Our target is a bacterial protein containing a DUF374 domain. Its site combines a largely hydrophobic helical surface with nearby strands and loops that carry aromatic and charged side chains.

Here is the target's sequence: MKKHLDYLVINAAPCLAYWIIRFISFTMRKQYVNFEGYRAKLDRGEKIILAFWHGRLLMMPYSYPGKSITILVSQSKDGELIARTVKGFGIESVRGSSTRGWISGIKGLLRSVQAGRDVAITPDGPKGPKEKAQMGAVQIARATGLPIIPVSFNASRKKIFRSWDSFILPYPFSKGVFICGEPVLVDAKSGPVEMEAARLKLEYTLNRLSREADGYFAG

And here is our starting design, a 67-residue minibinder: SLDRRDGDIFFIALGYLTILIGIYKGKSPQEIADALRELVKDAESNGASKAAVNYLKRLKRIFEKLA

Folding the sequences together gives this model.
């Protein structure tokens, strides 16, 4: 009985979430700041690591102009909902179980790169703390040679949830802005000092983009 | 006025999504009711029609009775 309800809900909730996101997007006037270099890389067939804060993830399917991308999500019920929801956008996912399962998630992303796919990661997820970059994105960049493309988002009208990530839900008929930053590169021979510097650069860049996005509709 | 009707649909859809996610995550009826109470406030603050707000309140009351 409870199992049948859970099965029904696990299929219904992602479907409804997908259509809510589509509705928000359809009614949103979108602006893209500094996307030219990012788009040009993808048009040339170059692969990238898309990075954004966990709380800004909802509209990010619309920030990716490429053809195939894999995102890392947790094995939690929230991760399952996210994975099923993004599948509707043609986005594949790999699962990391916990902080210790992060290695298996990174291996899954590396296999996706080897298969010719772009990858996406939320550097502060899945547990936060909010807007603090963990090493995973930098580790993937070092292993693959791929640039990290930092992106942030804001909407002119939104709800901000009181969750750990301050999740942003844009309202319909709002304006949205995606802001792309400079790529973050990590040399294959980077040691601990260079890795920490890259992590801090990623964190600083994402926070700067977020402040810029937050001020974009100031009034 | 047309934007307001589309806003009503959005908030009603959020009501159902709140319930579905709550059930999937094993939230208690009171926890679901509390989340719907927040949604009612959001809908009121964003100009949803009285009919839409009352509908969300009815959804909330269902879960309050189950608590």

Every structure and every verdict on binding here comes from computation rather than experiment. Each step modifies the running best, and mutations always refer to the binder.

We begin with N46E, in the binder's second helix, where Asn46 lies against the target's Tyr171 and hydrogen-bonds to it. This variant is predicted to bind more strongly than the start, and it becomes the running best. Glu46 stays against the ring and trades the hydrogen bond for a salt bridge to the target's Arg157, while binder Asp6 gains contact with target Phe23. The longer side chain may suit this spot better, though that need not mean its charge is required.

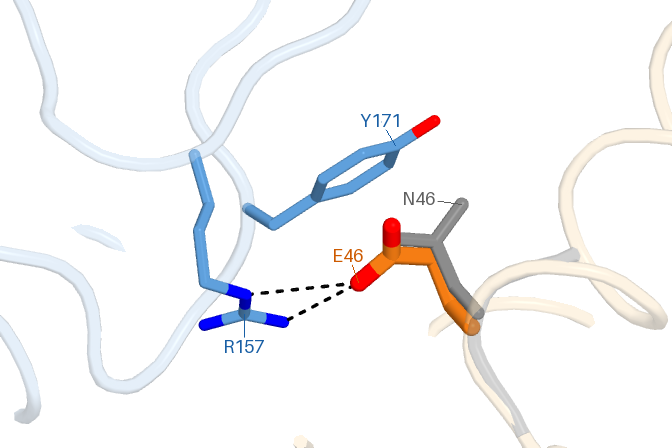
N46E beside target Arg157 and Tyr171, with the old side chain in gray, the new one in orange and the target's residues in blue. The close-ups each come from a single predicted structure, whose polar contacts are dashed; the description keeps to bonds found in a majority of the models.

Next comes Y16M, in the first helix, where Tyr16 only grazes the target's Leu16. In the modelled complex, the variant binds about as favorably as the running best, so we keep tyrosine. Methionine grazes the same leucine, suggesting a peripheral position, although binder Leu2 and Leu14 lose touch with target Pro172 and Ile20, respectively.

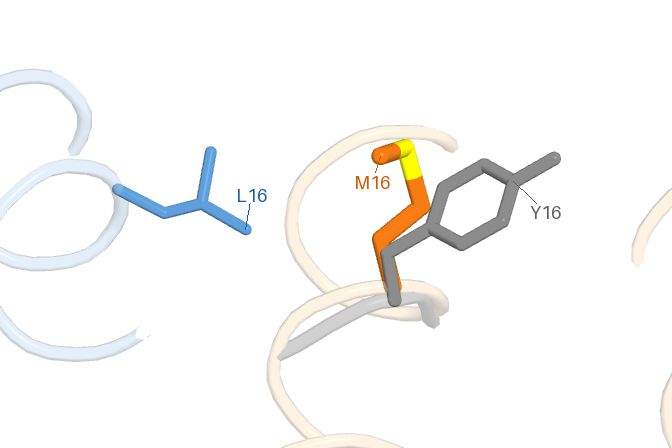
Y16M beside target Leu16.

Now take F10V/Y24H, both in the first helix. Phe10 nestles among the target's Ile20, Phe23, Ile24, Tyr171 and Pro172. Tyr24 rests on the target's Val9, Ile10, Lys77 and Leu81, with a backbone hydrogen bond to Lys77. For this pair, predicted binding worsens sharply, and we discard it. The binder can no longer be placed reliably. Shrinking both rings plausibly removes much hydrophobic contact, but we cannot divide the blame.

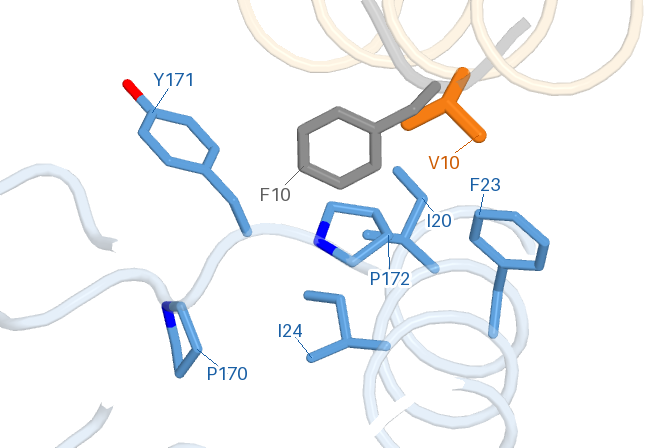
F10V, overlaid on the earlier design's pose, with target Ile20, Phe23, Ile24, Tyr171 and Pro172.

Y24Q changes only that tyrosine, which spans the target's Val9, Ile10, Lys77 and Leu81. The computed association is far weaker than in the running best, so Tyr24 stays. Glutamine still touches Val9 and Lys77 and even adds a hydrogen bond to the lysine's backbone, but it loses Ile10 and Leu81, and binder Leu14 loses target Ile20. Apparently the extra polar bond cannot replace the ring's broad surface.

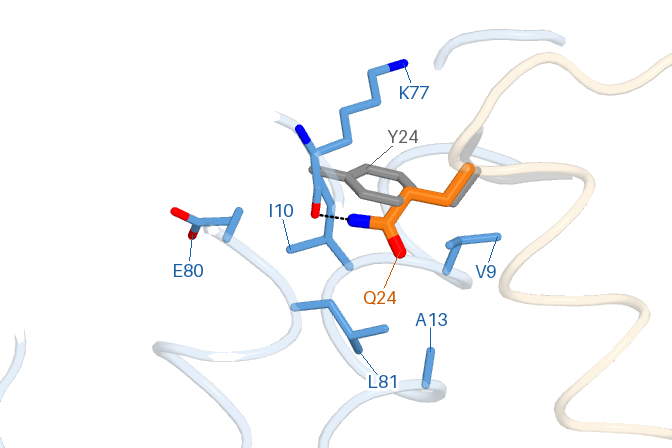
Y24Q among target Val9, Ile10, Lys77 and Leu81.

S1Q/F10Y alters Ser1, a loop residue that brushes the target's Arg157, and Phe10, in its hydrophobic pocket around target Ile20 and Tyr171. The variant's predicted grip is much looser than before, and we drop it. No dependable binding arrangement emerges. Burying tyrosine's hydroxyl could be costly, though this step does not separate the two mutations.

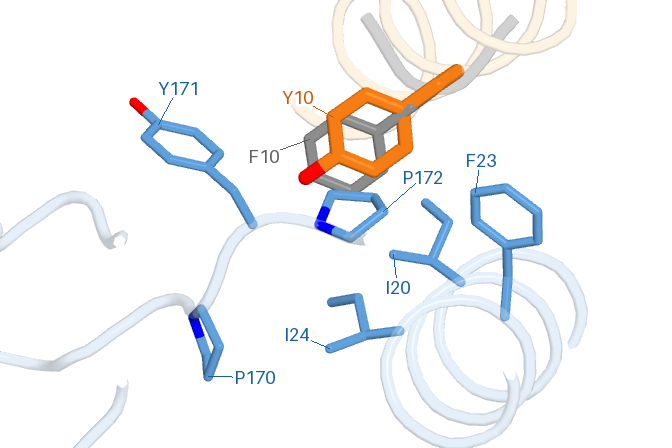
F10Y, overlaid on the earlier design's pose, with target Ile20, Phe23, Ile24, Tyr171 and Pro172.

With D6M, we change a first-helix aspartate that lies against the target's Phe23 and Phe173. Checked in silico, it looks like an upgrade, and we carry it forward. Met6 touches the same rings, while binder Asp3 gains target Phe173 and binder Leu2 loses target Pro172. A flexible, nonpolar side chain probably suits these aromatic faces better than a carboxylate, which prefers water.

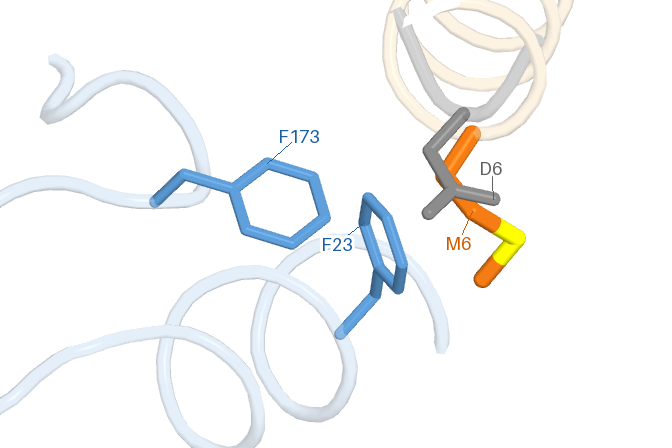
D6M beside target Phe23 and Phe173.

Back on the second helix, D42S replaces an aspartate that leans on the target's Lys159 and forms a salt bridge with it. This binder is expected to bind far more weakly than the running best, so we set it aside. Serine makes no lasting target contact, and the binder sits differently. The charge pair may help hold it in position.

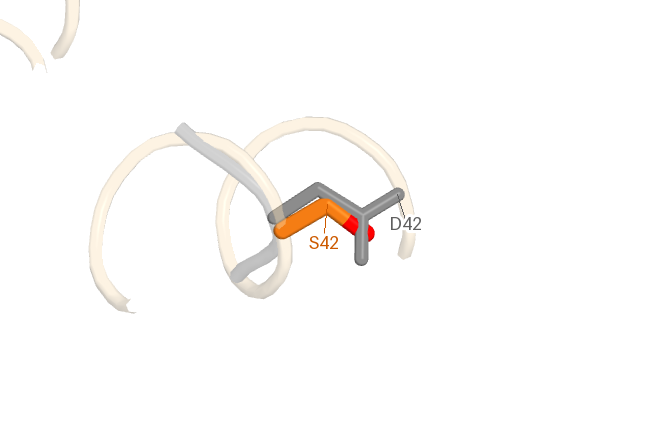
D42S, with the old binder overlaid on the new pose.

L20K takes us to the first helix, where Leu20 covers the target's Val9, Ala12 and Ala13. In the model, the variant binds much less favorably, and leucine remains. Lysine keeps the alanines but loses Val9, and it likely pays for bringing a charge onto a nonpolar patch.

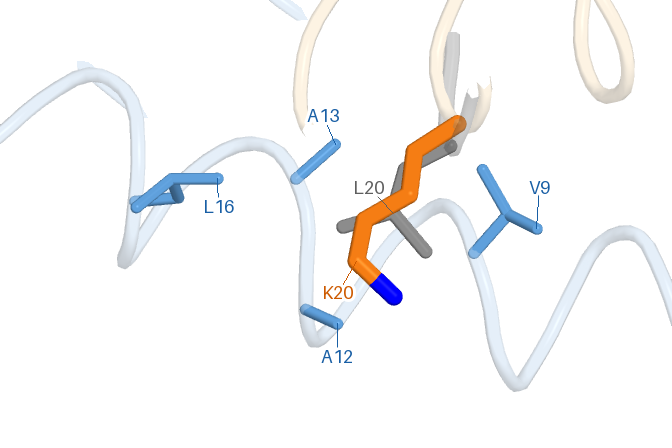
L20K beside target Val9, Ala12, Ala13 and Leu16.

Consider E38Q, on the second helix, where Glu38 makes only glancing contact with the target's Arg162. Here predicted binding worsens, so we retain glutamate. Gln38 merely skims the target's Lys159. Such faint contacts explain little, though losing a negative charge near these basic residues may matter.

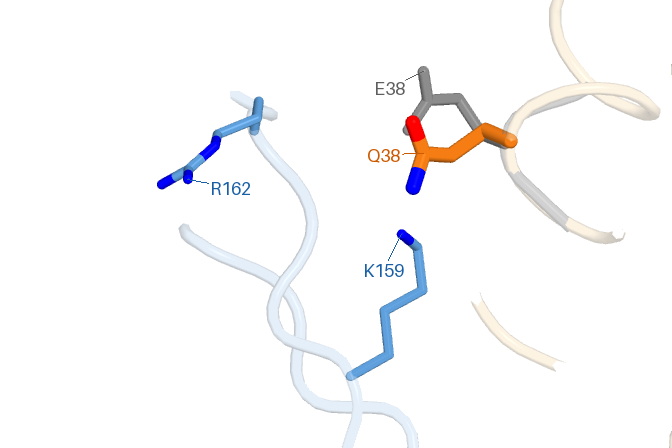
E38Q near target Lys159 and Arg162.

D42V returns to the aspartate paired with the target's Lys159. The modelled association is far weaker than in the running best, and we reject the change. There is no trustworthy placement to inspect. Valine, like serine, cannot form the salt bridge, which may be the common cause.

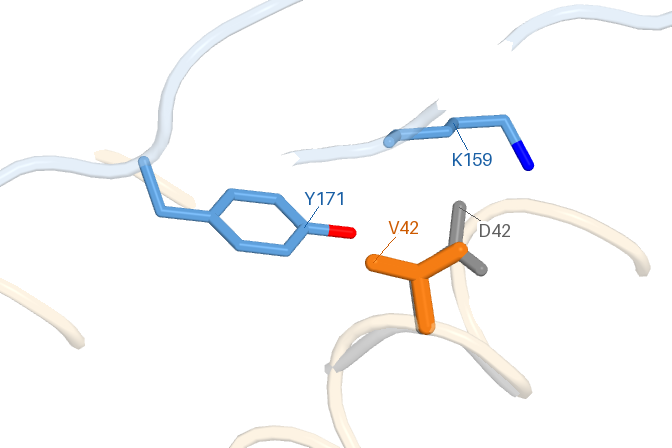
D42V, overlaid on the earlier design's pose, with target Lys159 and Tyr171.

D3R/G7I sits early in the first helix, where Asp3 touches the target's Phe173 and Gly7 has no consistent partner. The predicted grip is tighter than before, and both mutations join the running best. Arg3 and Ile7 both meet Phe173, although Arg3 comes close to the like charge of target Arg157. Binder Asp42 now touches and hydrogen-bonds to target Tyr171, keeping its salt bridge to Lys159 but no longer lying against it. Binder Leu14 loses target Ile20. Isoleucine's added nonpolar surface is a plausible source of the gain, but neither mutation is tested alone.

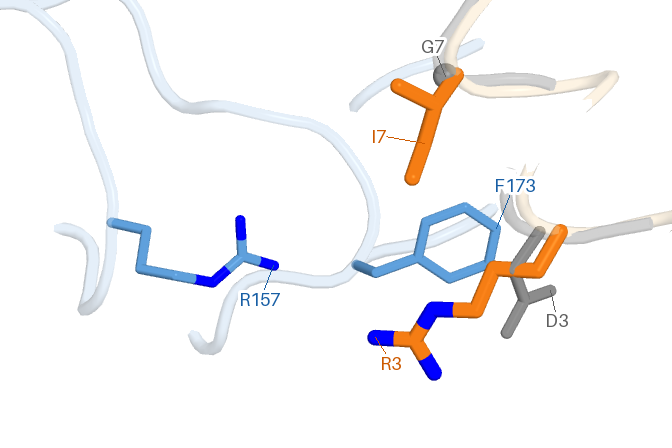
D3R/G7I beside target Arg157 and Phe173.

R3K then swaps that arginine, which rests on the target's Phe173 near Arg157. Computationally, it looks like a wash, so Arg3 stays. Lysine keeps the ring contact without the close approach of like charges, suggesting that any repulsion there costs little.

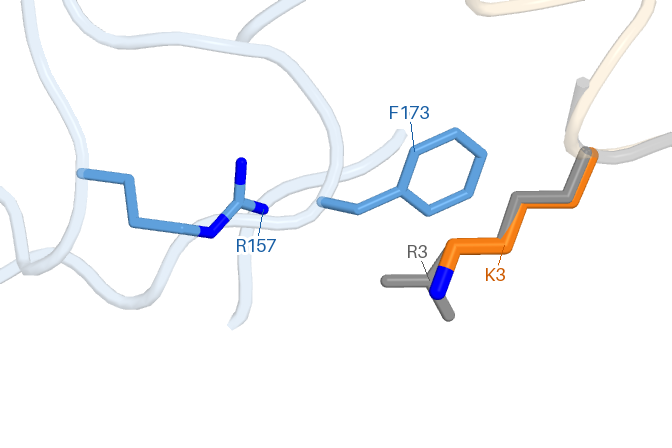
R3K beside target Arg157 and Phe173.

R3M/F10W changes the same arginine on target Phe173, together with Phe10 in its pocket between the target's helix and loop. This binder is predicted to bind more weakly than the running best, and we keep neither mutation. Met3 still touches Phe173. Trp10 retains the pocket contacts, reaches target Leu169 and hydrogen-bonds to the backbone of target Ile20. Those contacts do not explain the loss: the larger ring may fit with strain, or Met3 may be responsible.

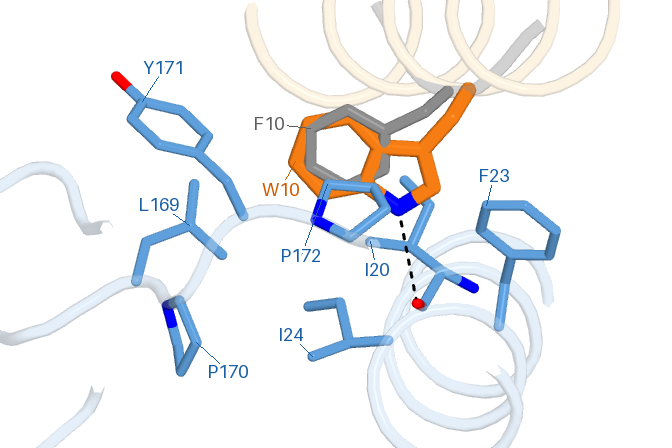
F10W among target Ile20, Phe23, Ile24, Leu169, Tyr171 and Pro172.

D42K reverses the charge of Asp42, which now engages the target's Lys159 and Tyr171. By our calculations, the variant binds far less favorably, so aspartate remains. The model finds no convincing complex, consistent with replacing an attraction to Lys159 with a repulsion.

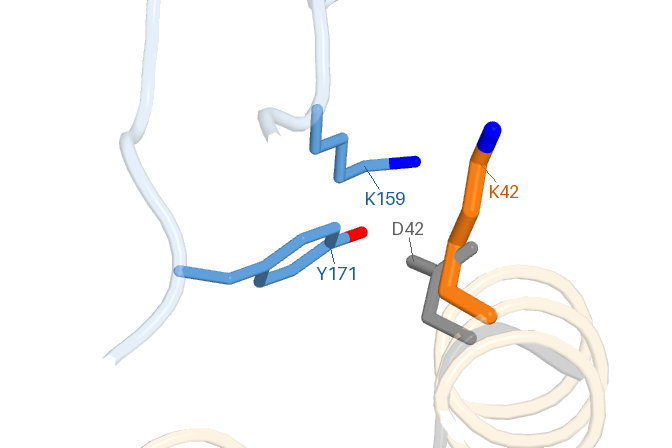
D42K near target Lys159 and Tyr171.

E46I replaces the glutamate that bridges to the target's Arg157 and lies against Tyr171. Here predicted binding holds, and the running best is unchanged. Isoleucine keeps the ring contact without the salt bridge, while binder Asp42 loses its contacts with Tyr171. Hydrophobic contact may make up for the lost polar interactions.

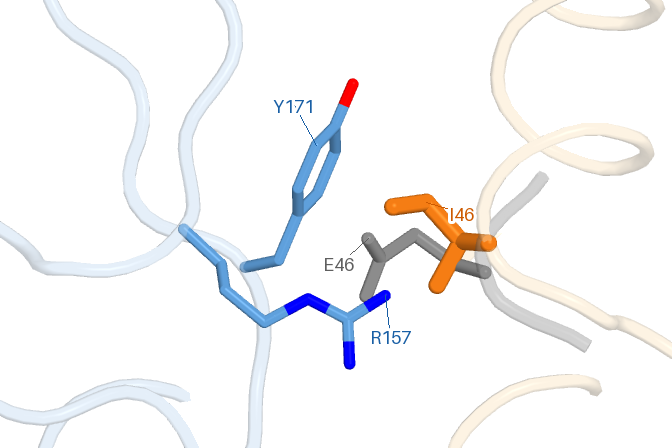
E46I beside target Arg157 and Tyr171.

The overall best design therefore carries D3R/D6M/G7I/N46E. It is predicted to bind far better than the start, with a confidently modelled interface.

Here is its sequence: SLRRRMIDIFFIALGYLTILIGIYKGKSPQEIADALRELVKDAESEGASKAAVNYLKRLKRIFEKLA

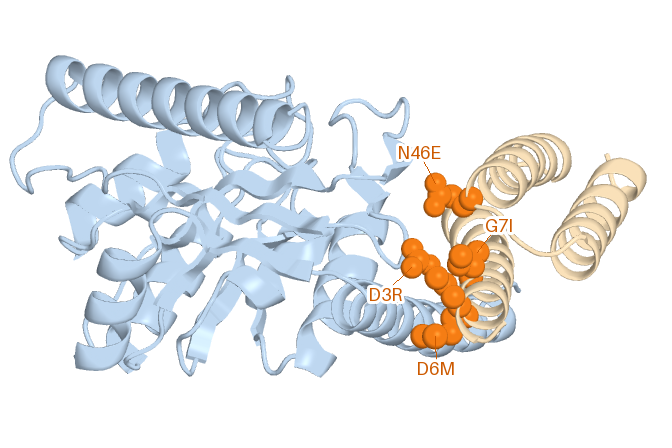
The whole final complex, with the target in pale blue, the binder in pale orange and side chains that differ from the start as orange spheres.

So what does this target want? The predictions favor a hydrophobic face along the binder's first helix: Phe10 in the pocket, Leu20 on the nonpolar patch, and Tyr24 reaching the target's Ile10 and Leu81. Binder Phe11, Ala13, Leu14, Leu17, Ile21 and Ile23 extend that face, and Lys25 pairs with target Asp78, though none of these is varied here. Around the target's Phe173, the predictions favor methionine over aspartate at binder position 6, and Ile7 together with arginine or lysine at position 3.

On the second helix, they favor acids facing the target's basic residues: above all Asp42 for Lys159, and also Glu38, which bridges to Arg162 in the final model. Binder position 46 accepts glutamate or isoleucine against the target's Tyr171. They argue against removing the acid at 38 or 42, putting lysine at 20, or trading the ring at 24 for a smaller polar group. They also suggest leaving Phe10 alone, since every variant replacing it fares worse, although each carries a second mutation.